# Fitting a minibinder to a dienelactone hydrolase domain

How can a small protein hold on to a surface that mixes greasy side chains, exposed backbone and acidic groups? Nonpolar patches need partners of matching shape, and polar groups that lose their water need hydrogen bonds in return. The target here is a dienelactone hydrolase domain-containing protein from flowering plants (Mesangiospermae), and the binder has 88 residues. Nothing here is measured in a laboratory: structures and binding effects alike are computational predictions.

Target sequence: MGGALSIASGVLIPEVDAVVAFYGVPPQELADPTQTRAPVQAHFGELDNFVGFSDITAAKALEEKLKSSGLPHEVHIYPGSGHAFMNRSAEGIKRRKEMGLNDEDEAAVDLAWSRFNSWMSQYLSV

Starting binder: QTLLDAMLEMLEIVRRFARGTLVMEDGDSVVVVARDERGRIVYMRLRVEITYDSRGNPIHRLYFEESPDGSFVDPDSVVGALAIRNRR

This is the structural model for those sequences.
Amino acid sequence: MGGALSIASGVLIPEVDAVVAFYGVPPQELADPTQTRAPVQAHFGELDNFVGFSDITAAKALEEKLKSSGLPHEVHIYPGSGHAFMNRSAEGIKRRKEMGLNDEDEAAVDLAWSRFNSWMSQYLSV
Amino acid sequence: QTLLDAMLEMLEIVRRFARGTLVMEDGDSVVVVARDERGRIVYMRLRVEITYDSRGNPIHRLYFEESPDGSFVDPDSVVGALAIRNRR
């Protein structure tokens, strides 16, 4: 759900210079990513089953909309990771195990944070 | 101030989402990164707390938290980030 706010802000708020989103797309009637004013980096787990919000189909649709915006974008899909794979709290780990997911996401988490830092550093320096 | 203006617009976006659907989960946060008036990087966090009224309708409470060095106690709650132009 939360990545939706960051993407929507890049569409609706002129002062936003860059967006990073984790596992969420906004409802199109509230914010259309084809109209984004800011570069978007988005991150999704391959095995995310939150259909229509953060699943792989939603991620690929977001990428096509960002492509049509003409702005820089990255959509990253992490093999073997489920919804909210970046949440390493005990509750998050338990939830993913109850869904039958492997809780060995550490490489994906490290890579996603590295990509986050690169994206933000690139656009914040301006 | 540009940062304040962006924070107010984020609040309006959340209000619109809350009217139609529940889009933010309890404890979700978005990191906001901006430069202050001196050009220093400022980190803030918009955190969402959700409770429910007696009829089951969600009540969203929004918190803005500042961290001069970018550390937050709960990085696991971060679901997005924004870089915001601050040229004033």
């Amino acid at each position: 759900m939360g990545g939706a706010l960051s993407i929507a802000s890049g569409v609706l708020i002129p002062e936003v210079d860059a967006v990073v989103a984790f596992y969420g797309v906004p409802p199109q009637e509230l914010a259309d990513p084809t109209q984004t004013r800011a570069p978007v980096q988005a991150h999704f787990g391959e095995l995310d089953n939150f259909v229509g919000f953060s699943d792989i189909t939603a991620a690929k649709a977001l990428e096509e909309k960002l492509k049509s915006s003409g702005l820089p974008h990255e959509v990253h899909i992490y093999p073997g990771s489920g919804h909210a794979f970046m949440n390493r709290s005990a509750e998050g780990i338990k939830r993913r195990k109850e869904m039958g997911l492997n809780d060995e996401d550490e490489a994906a988490v490290d890579l996603a944070w590295s990509r986050f830092n690169s994206w933000m550093s690139q656009y914040l320096s301006v | 101030q540009t940062l304040l203006d962006a924070m107010l617009e984020m609040l309006e976006i959340v209000r619109r989402f809350a009217r139609g659907t529940l889009v933010m989960e309890d404890g979700d946060s978005v990191v906001v990164v901006a430069r202050d008036e001196r050009g220093r990087i400022v980190y803030m966090r918009l955190r969402v707390e959700i409770t429910y009224d007696s009829r089951g309708n969600p009540i969203h409470r929004l918190y803005f938290e500042e961290s001069p060095d970018g550390s937050f106690v709960d990085p696991d709650s971060v679901v997005g980030a924004l870089a915001i132009r601050n040229r004033r």

At the start, the binder's first helix lies against target L5, A8, L12 and I13, and its fourth strand pairs with the target strand running from D17 to F22. A script chooses the mutations, all of them in the binder. Each mutant is made from and compared with the incumbent, the best design so far.

## 1. L82Q

Problem: Binder L82, in the fourth strand, packs against target S6, S9 and V19. Can glutamine take its place?

Solution: The mutant ranks far worse, and no reliable complex emerges. Despite the serines, this spot probably prefers a compact, branched, nonpolar side chain to a flexible polar one.

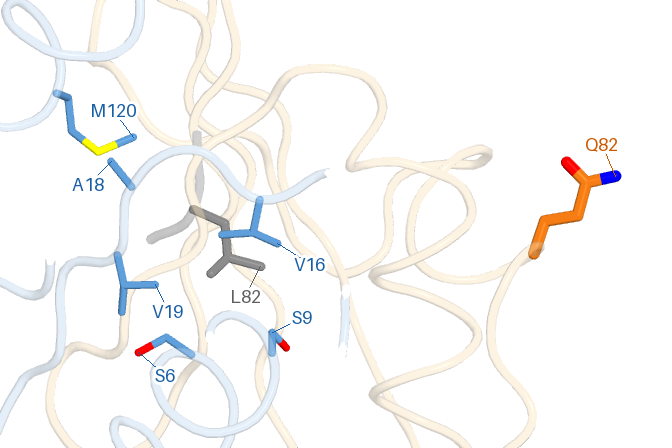
L82Q overlaid on the incumbent's pose near target S6, S9 and V19, with the old side chain gray, the new one orange and target residues blue. Only one of the repeated predictions is pictured each time, with dashes for its possible hydrogen bonds; the text counts only contacts that most of the models share.

## 2. D28L and I41M

Problem: Binder D28, in the first strand, grazes target M1 and G2, and I41, in the second, grazes target L124. What do leucine and methionine do there?

Solution: This mutant is expected to be a weaker binder. L28 packs on target M1, M41 packs on target L124, and binder R35 gains a hydrogen bond to the backbone of target S125. However, binder I13 loses target L5 and A8, and binder M24 loses target G2. The gains at the margins may cost better packing along the helix.

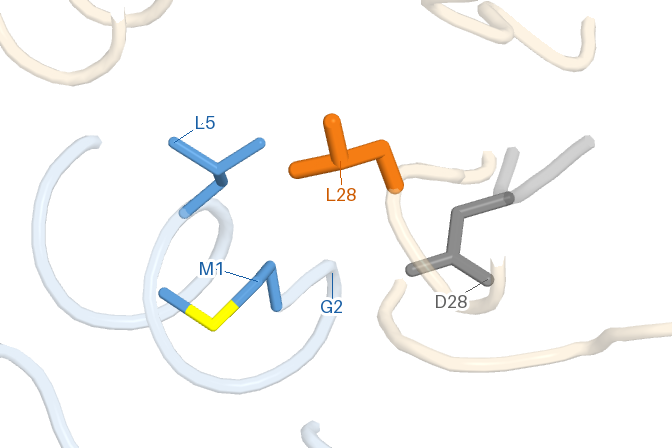
D28L beside target M1, G2 and L5.

## 3. G39N and L82P

Problem: Binder G39, in the second strand, has no lasting target contact, while L82 meets target S6, S9 and V19. How do asparagine and proline fare?

Solution: The pair is predicted to be very harmful, leaving the binder's placement uncertain. Proline lacks a backbone NH and may distort the pairing strand, though the loss of glycine could also matter.

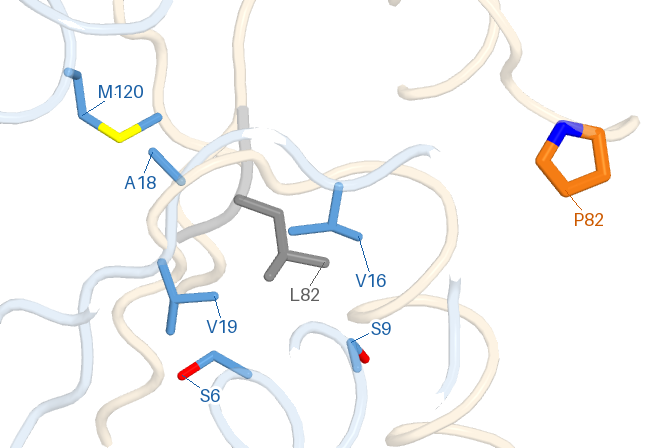
L82P overlaid on the incumbent's pose near target S6, S9 and V19.

## 4. I13V and V78M

Problem: Binder I13, in the first helix, packs on target L5, A8, L12 and I13, and binder V78, in a loop, rests on target W113. What if the first shrinks and the second grows?

Solution: The mutant ranks much worse and has no dependable docking position. Valine may underfill the helical patch, or methionine may fit poorly against the tryptophan; the effects cannot be separated.

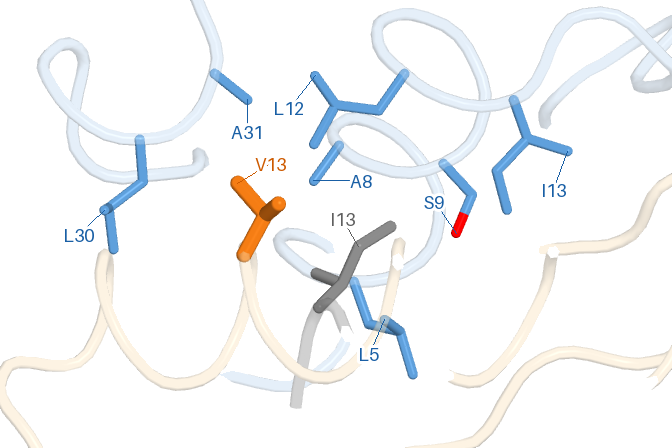
I13V overlaid on the incumbent's pose near target L5, A8, L12 and I13.

## 5. E25Q and L82M

Problem: Binder loop residue E25 touches target M1, and L82 sits on target S6, S9 and V19. Do the similar residues glutamine and methionine serve?

Solution: A much weaker binder is expected, with no trustworthy arrangement of the chains. Methionine is nonpolar but long and unbranched, so shape may matter at 82. E25Q could share the blame.

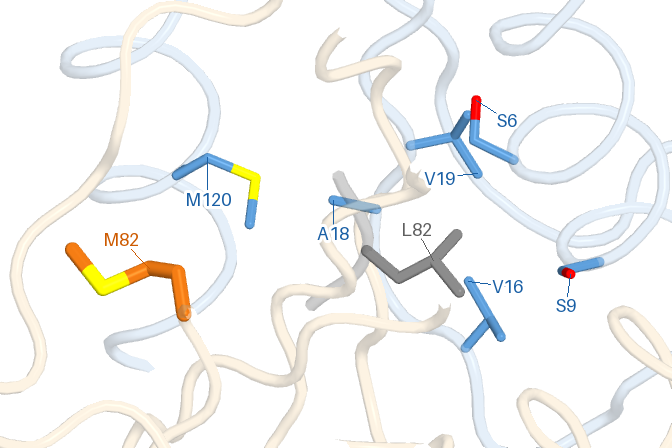
L82M overlaid on the incumbent's pose near target S6, S9 and V19.

## 6. A6E and A34L

Problem: Binder A6, in the first helix, only brushes target I13, and A34, in the first strand, only brushes target L124. What happens when both are enlarged?

Solution: The modelled interface deteriorates sharply, and the pose becomes uncertain. Such slight contacts explain little. Glutamate might repel nearby target E15, or leucine might crowd the binder's own fold.

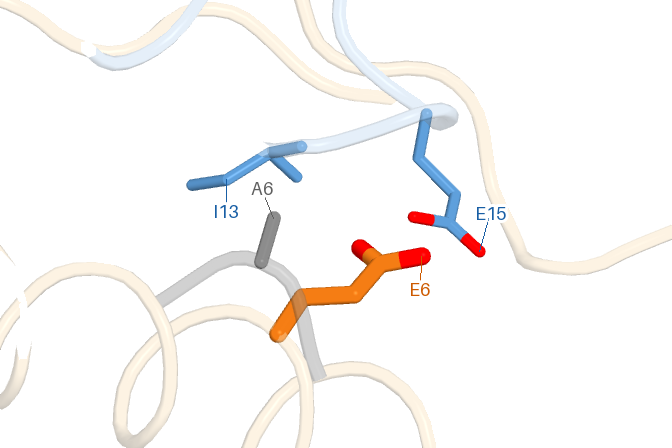
A6E near target I13 and E15.

## 7. L82E and I84R

Problem: In the fourth strand, binder L82 contacts target S6, S9 and V19, and I84 contacts target E15. How do charged replacements behave?

Solution: They rank far worse, with no credible complex. Arginine could in principle pair with target E15, but burying a carboxylate at 82 is probably costly.

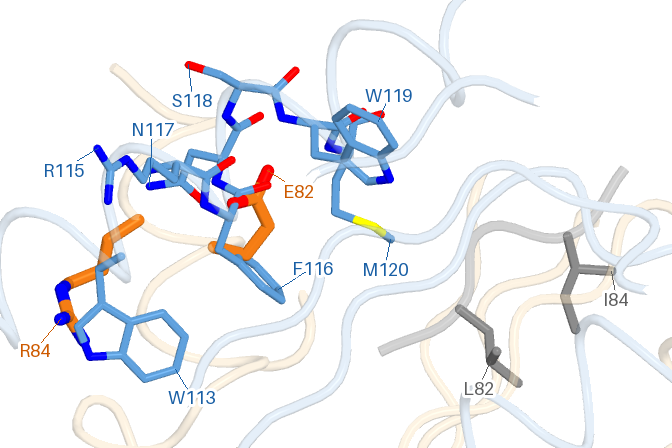
L82E and I84R overlaid on the incumbent's pose, with target W113, F116 and M120 among the residues drawn.

## 8. D76V and A83Q

Problem: Binder loop residue D76 packs on target N87 and R88 and hydrogen-bonds to the backbone of target R88 and S89. Binder A83 pairs backbones with target D17 and A18 and packs on target A18 and L124. What follows from valine and glutamine?

Solution: The change is predicted to be strongly harmful, and the binder finds no convincing position. Valine cannot make aspartate's side-chain hydrogen bonds, and glutamine brings an amide into nonpolar surroundings. The latter is a plausible cause, but it is not tested alone.

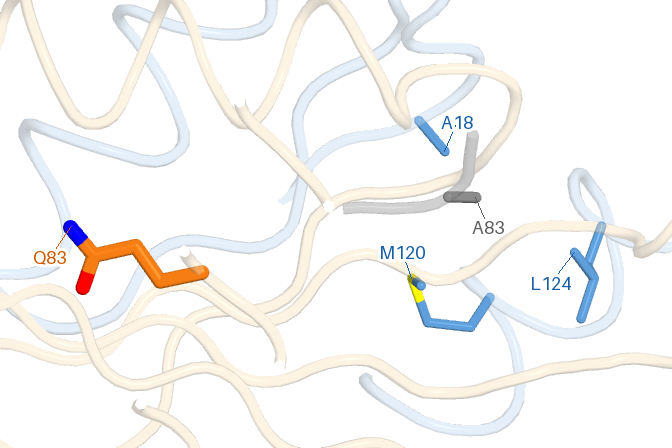
A83Q overlaid on the incumbent's pose near target A18, M120 and L124.

## 9. P75S and A83L

Problem: Binder loop residue P75 skims target W113, and A83 offers only a methyl group to target A18 and L124. What do serine and leucine change?

Solution: The modelled interface improves, and this mutant becomes the incumbent. L83 keeps the backbone pairing and extends its packing to target D17 and Y123, while S75 still only skims the tryptophan. Fuller nonpolar packing is the likely reason, although neither mutation is isolated.

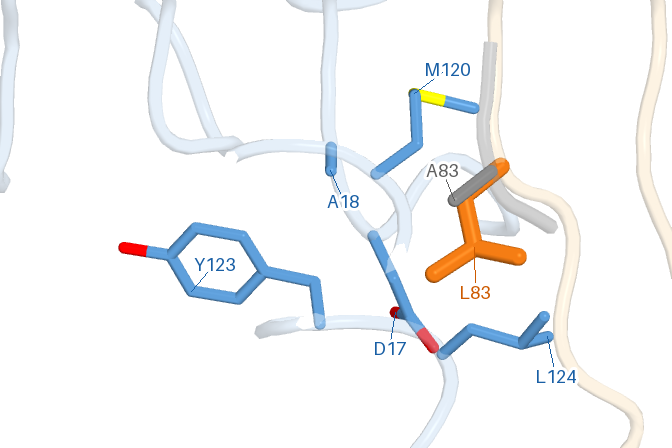
A83L among target D17, A18, M120, Y123 and L124.

## 10. V14A and D74N

Problem: Binder V14, in the first helix, packs on target L5, and loop residue D74 lies at the fringe of target W113. Does trimming one and neutralizing the other matter?

Solution: The pair is predicted to be harmless but no help, so the incumbent stays. A14 still reaches target L5, and N74 remains peripheral. Small shifts elsewhere may cancel: binder F17 gains target A4, for example, while binder I13 loses target A8.

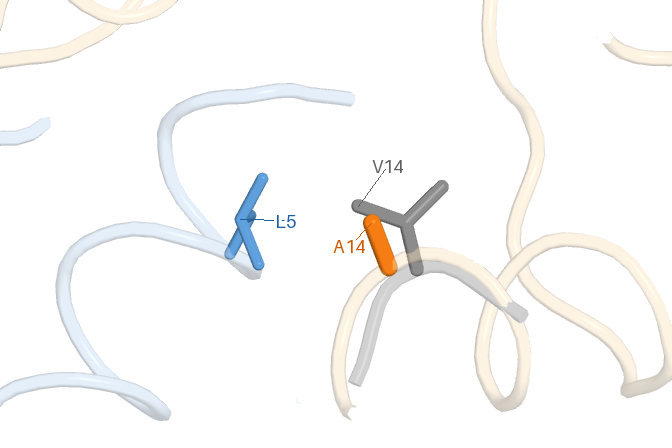
V14A next to target L5.

## 11. V79L and L82Q

Problem: Binder V79, in the fourth strand, packs on target G2 and Y23 and pairs backbones with target G3 and F22. L82 still meets target S6, S9 and V19. How do leucine at 79 and glutamine at 82 work together?

Solution: The mutant ranks far below the incumbent, without a reliable pose. L82Q alone has that effect on the starting design, so little can be inferred about V79L.

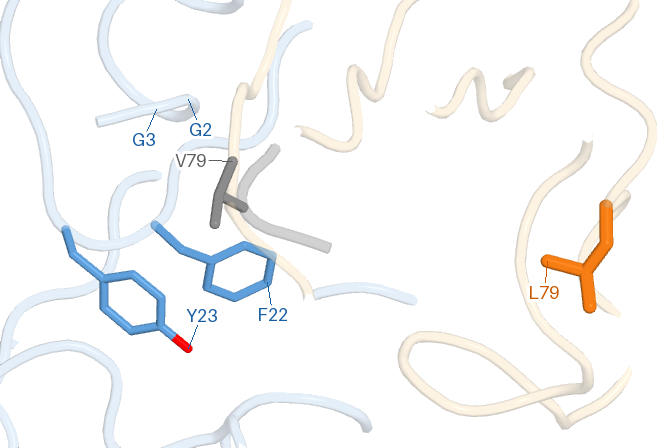
V79L overlaid on the incumbent's pose near target G2, G3, F22 and Y23.

## 12. V73G and V79A

Problem: Binder loop residue V73 packs on target F116, and V79 on target G2 and Y23. What is the effect of shortening both?

Solution: Binding is expected to be weaker. G73 makes no lasting contact, and A79 keeps its backbone pairing and its touch on target G2 but loses target Y23. Reduced packing on the aromatic rings probably hurts, and glycine may also loosen the loop.

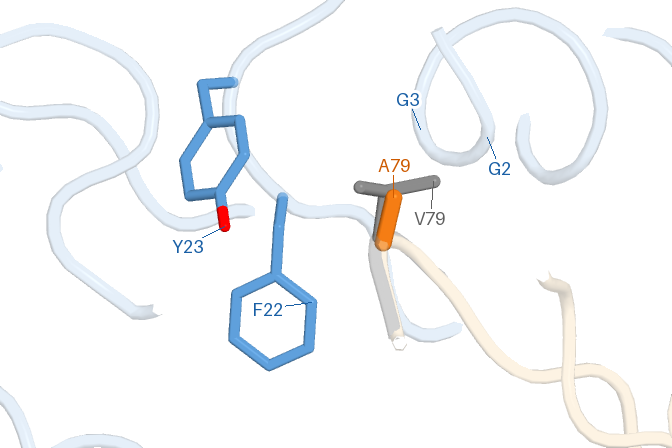
V79A beside target G2, G3, F22 and Y23.

## 13. V23Y and L82V

Problem: Binder loop residue V23 just reaches target M1, and L82 packs on target S6, S9 and V19. What comes of tyrosine at 23 and valine at 82?

Solution: A stronger binder is expected, and it takes over as incumbent. Binder Y23 packs on target M1, F50 and F53, and V82 on target S6 and V16, although binder V79 loses target Y23. The ring adds nonpolar contact, and valine is compact, branched and well suited to strands, so either could be responsible.

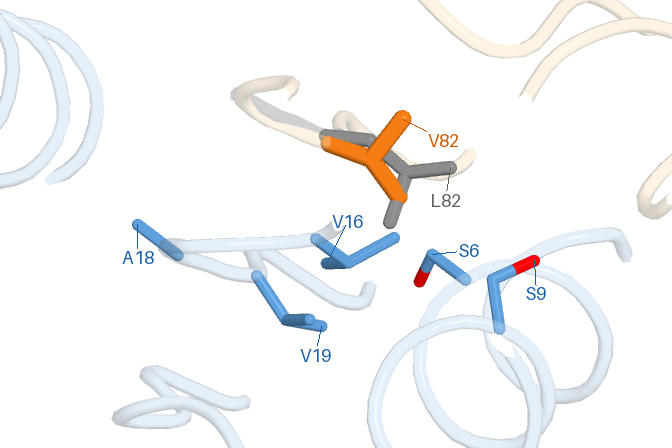
L82V near target S6, S9, V16 and V19.

## 14. T2Y

Problem: Binder T2, just before the first helix, packs on target E15. How does tyrosine behave there?

Solution: The mutant ranks far better and is the new incumbent. Y2 itself has no stable target contact, but the pose shifts. Binder L3 now packs on target M1, and binder M7 on target L5 and L30. Binder D5 no longer sits near the like charge of target E15, while binder E9 and I13 give up packing on target I13 and L5, respectively. The benefit seems to come from reseating the helix, though the contacts do not show why tyrosine causes it.

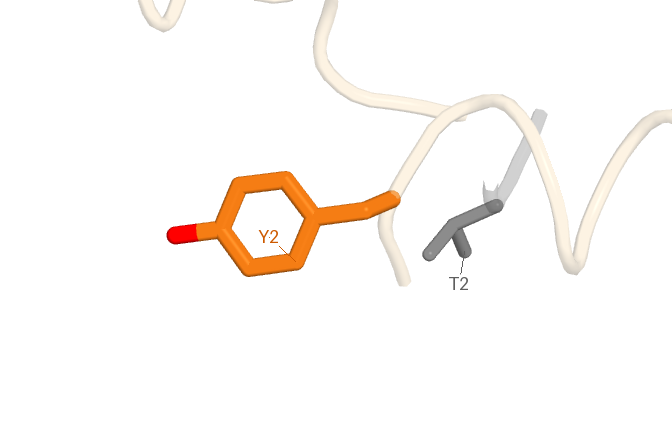
T2Y with the earlier binder overlaid on the mutant's pose, and no target residue near enough to draw.

## 15. A81G

Problem: Binder A81, in the fourth strand, pairs backbones with target V20 and packs on target F116. What does removing its methyl group do?

Solution: The modelled interface deteriorates greatly. G81 keeps the backbone pairing but loses target F116, and the pose shifts. Binder L3 and M7 lose their contacts with target M1, L5 and L30, and binder E9 approaches the like-charged target E15. The methyl probably helps seat the strand, which glycine also makes more flexible.

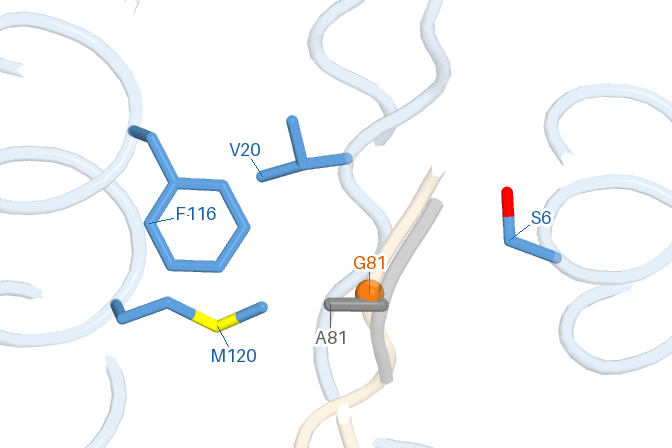
A81G near target S6, V20, F116 and M120.

## 16. P68D and D76Y

Problem: Binder loop residue P68 has no persistent target contact, while D76 packs on target N87 and R88 and hydrogen-bonds to the backbone of target R88 and S89. How do aspartate at 68 and tyrosine at 76 compare?

Solution: The ranking is about the same, and the incumbent remains. D68 forms a salt bridge with target R95, while Y76 packs on target N87, R88 and S89 without the hydrogen bonds. The gains may simply offset the losses.

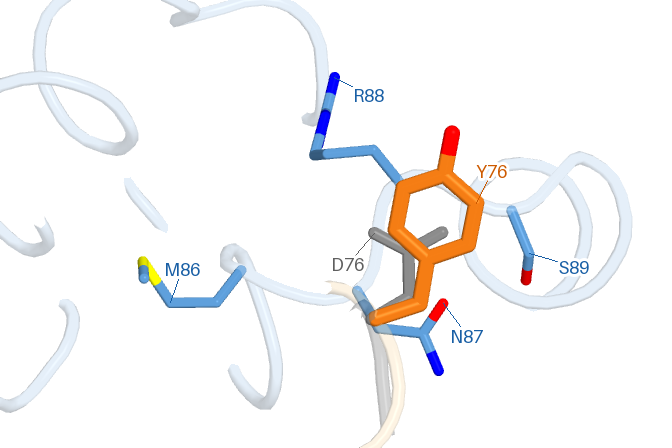
D76Y beside target M86, N87, R88 and S89.

## 17. V79F and R85I

Problem: Binder V79 packs on target G2 and Y23. Binder R85, just past the fourth strand, packs on and hydrogen-bonds with target D17 and L124. What do phenylalanine and isoleucine bring?

Solution: Predicted binding hardly changes, and neither mutation is kept. F79 retains its backbone pairing and also reaches target A84. I85 keeps the backbone hydrogen bond to target D17 and the packing on target L124, but loses the other contacts. Both positions appear tolerant, unless one change masks the other.

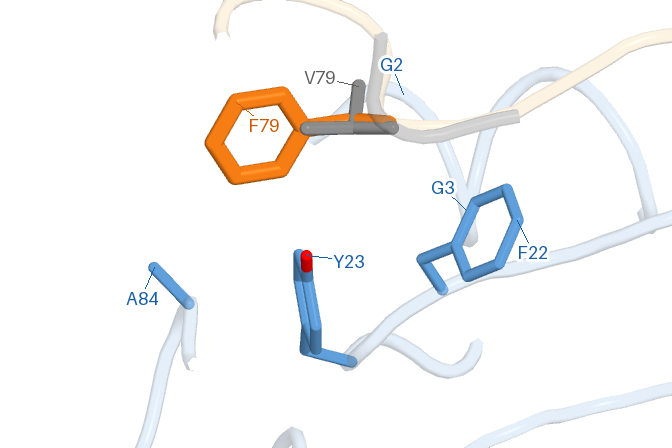
V79F among target G2, G3, F22, Y23 and A84.

## 18. L3K and F64Y

Problem: Binder L3, in the first helix, packs on target M1, and F64, in the third strand, on target L5 and S6. What happens with lysine and tyrosine?

Solution: Together they are predicted to be very harmful. Neither new residue holds a target contact, and the pose shifts. Binder M7 loses target L5 and L30, binder L8 loses target L30, and binder E9 nears target E15. A charge or a hydroxyl is probably unwelcome on this greasy face, but which matters more is unresolved.

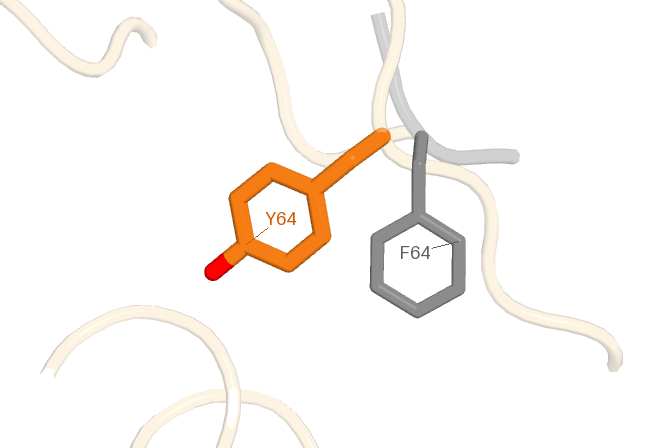
F64Y with the incumbent overlaid on the mutant's pose, and no target residue near enough to draw.

## What this target wants

The best design is mutant 14, which carries T2Y, V23Y, P75S, L82V and A83L. It ranks far better than the start, and its interface is predicted with confidence.

Final binder: QYLLDAMLEMLEIVRRFARGTLYMEDGDSVVVVARDERGRIVYMRLRVEITYDSRGNPIHRLYFEESPDGSFVDSDSVVGAVLIRNRR

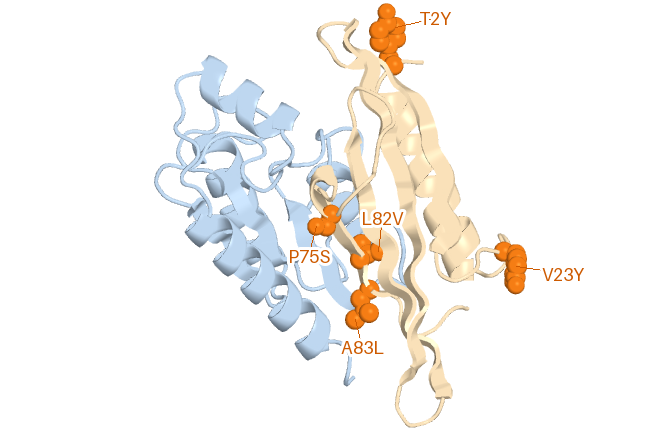
The final complex, with the target pale blue, the binder pale orange and side chains that differ from the start as orange spheres.

The predictions favor a binder strand from 79 to 84 that pairs with the target's exposed backbone. Along it, they favor alanine at 81 against target F116, a compact branched hydrophobe at 82 near target S6 and V16, and leucine at 83 against target A18, M120, Y123 and L124. Position 79 accepts valine or phenylalanine.

They also favor a nonpolar face, made of binder L3, L4, M7, L8, L11 and F64, over target M1, L5 and L30. Tyrosine at binder position 2 appears to promote this arrangement indirectly. Binder Y23 has no lasting contact in the final pose, so its value there is uncertain. Loop position 76 and the residue at 85 seem more forgiving.

The clearest things to avoid are glycine at 81 and glutamine at 82. Paired mutations also caution against proline, methionine or glutamate at 82, glutamine at 83, added polarity at 3 and 64, and poses that bring acidic side chains near target E15.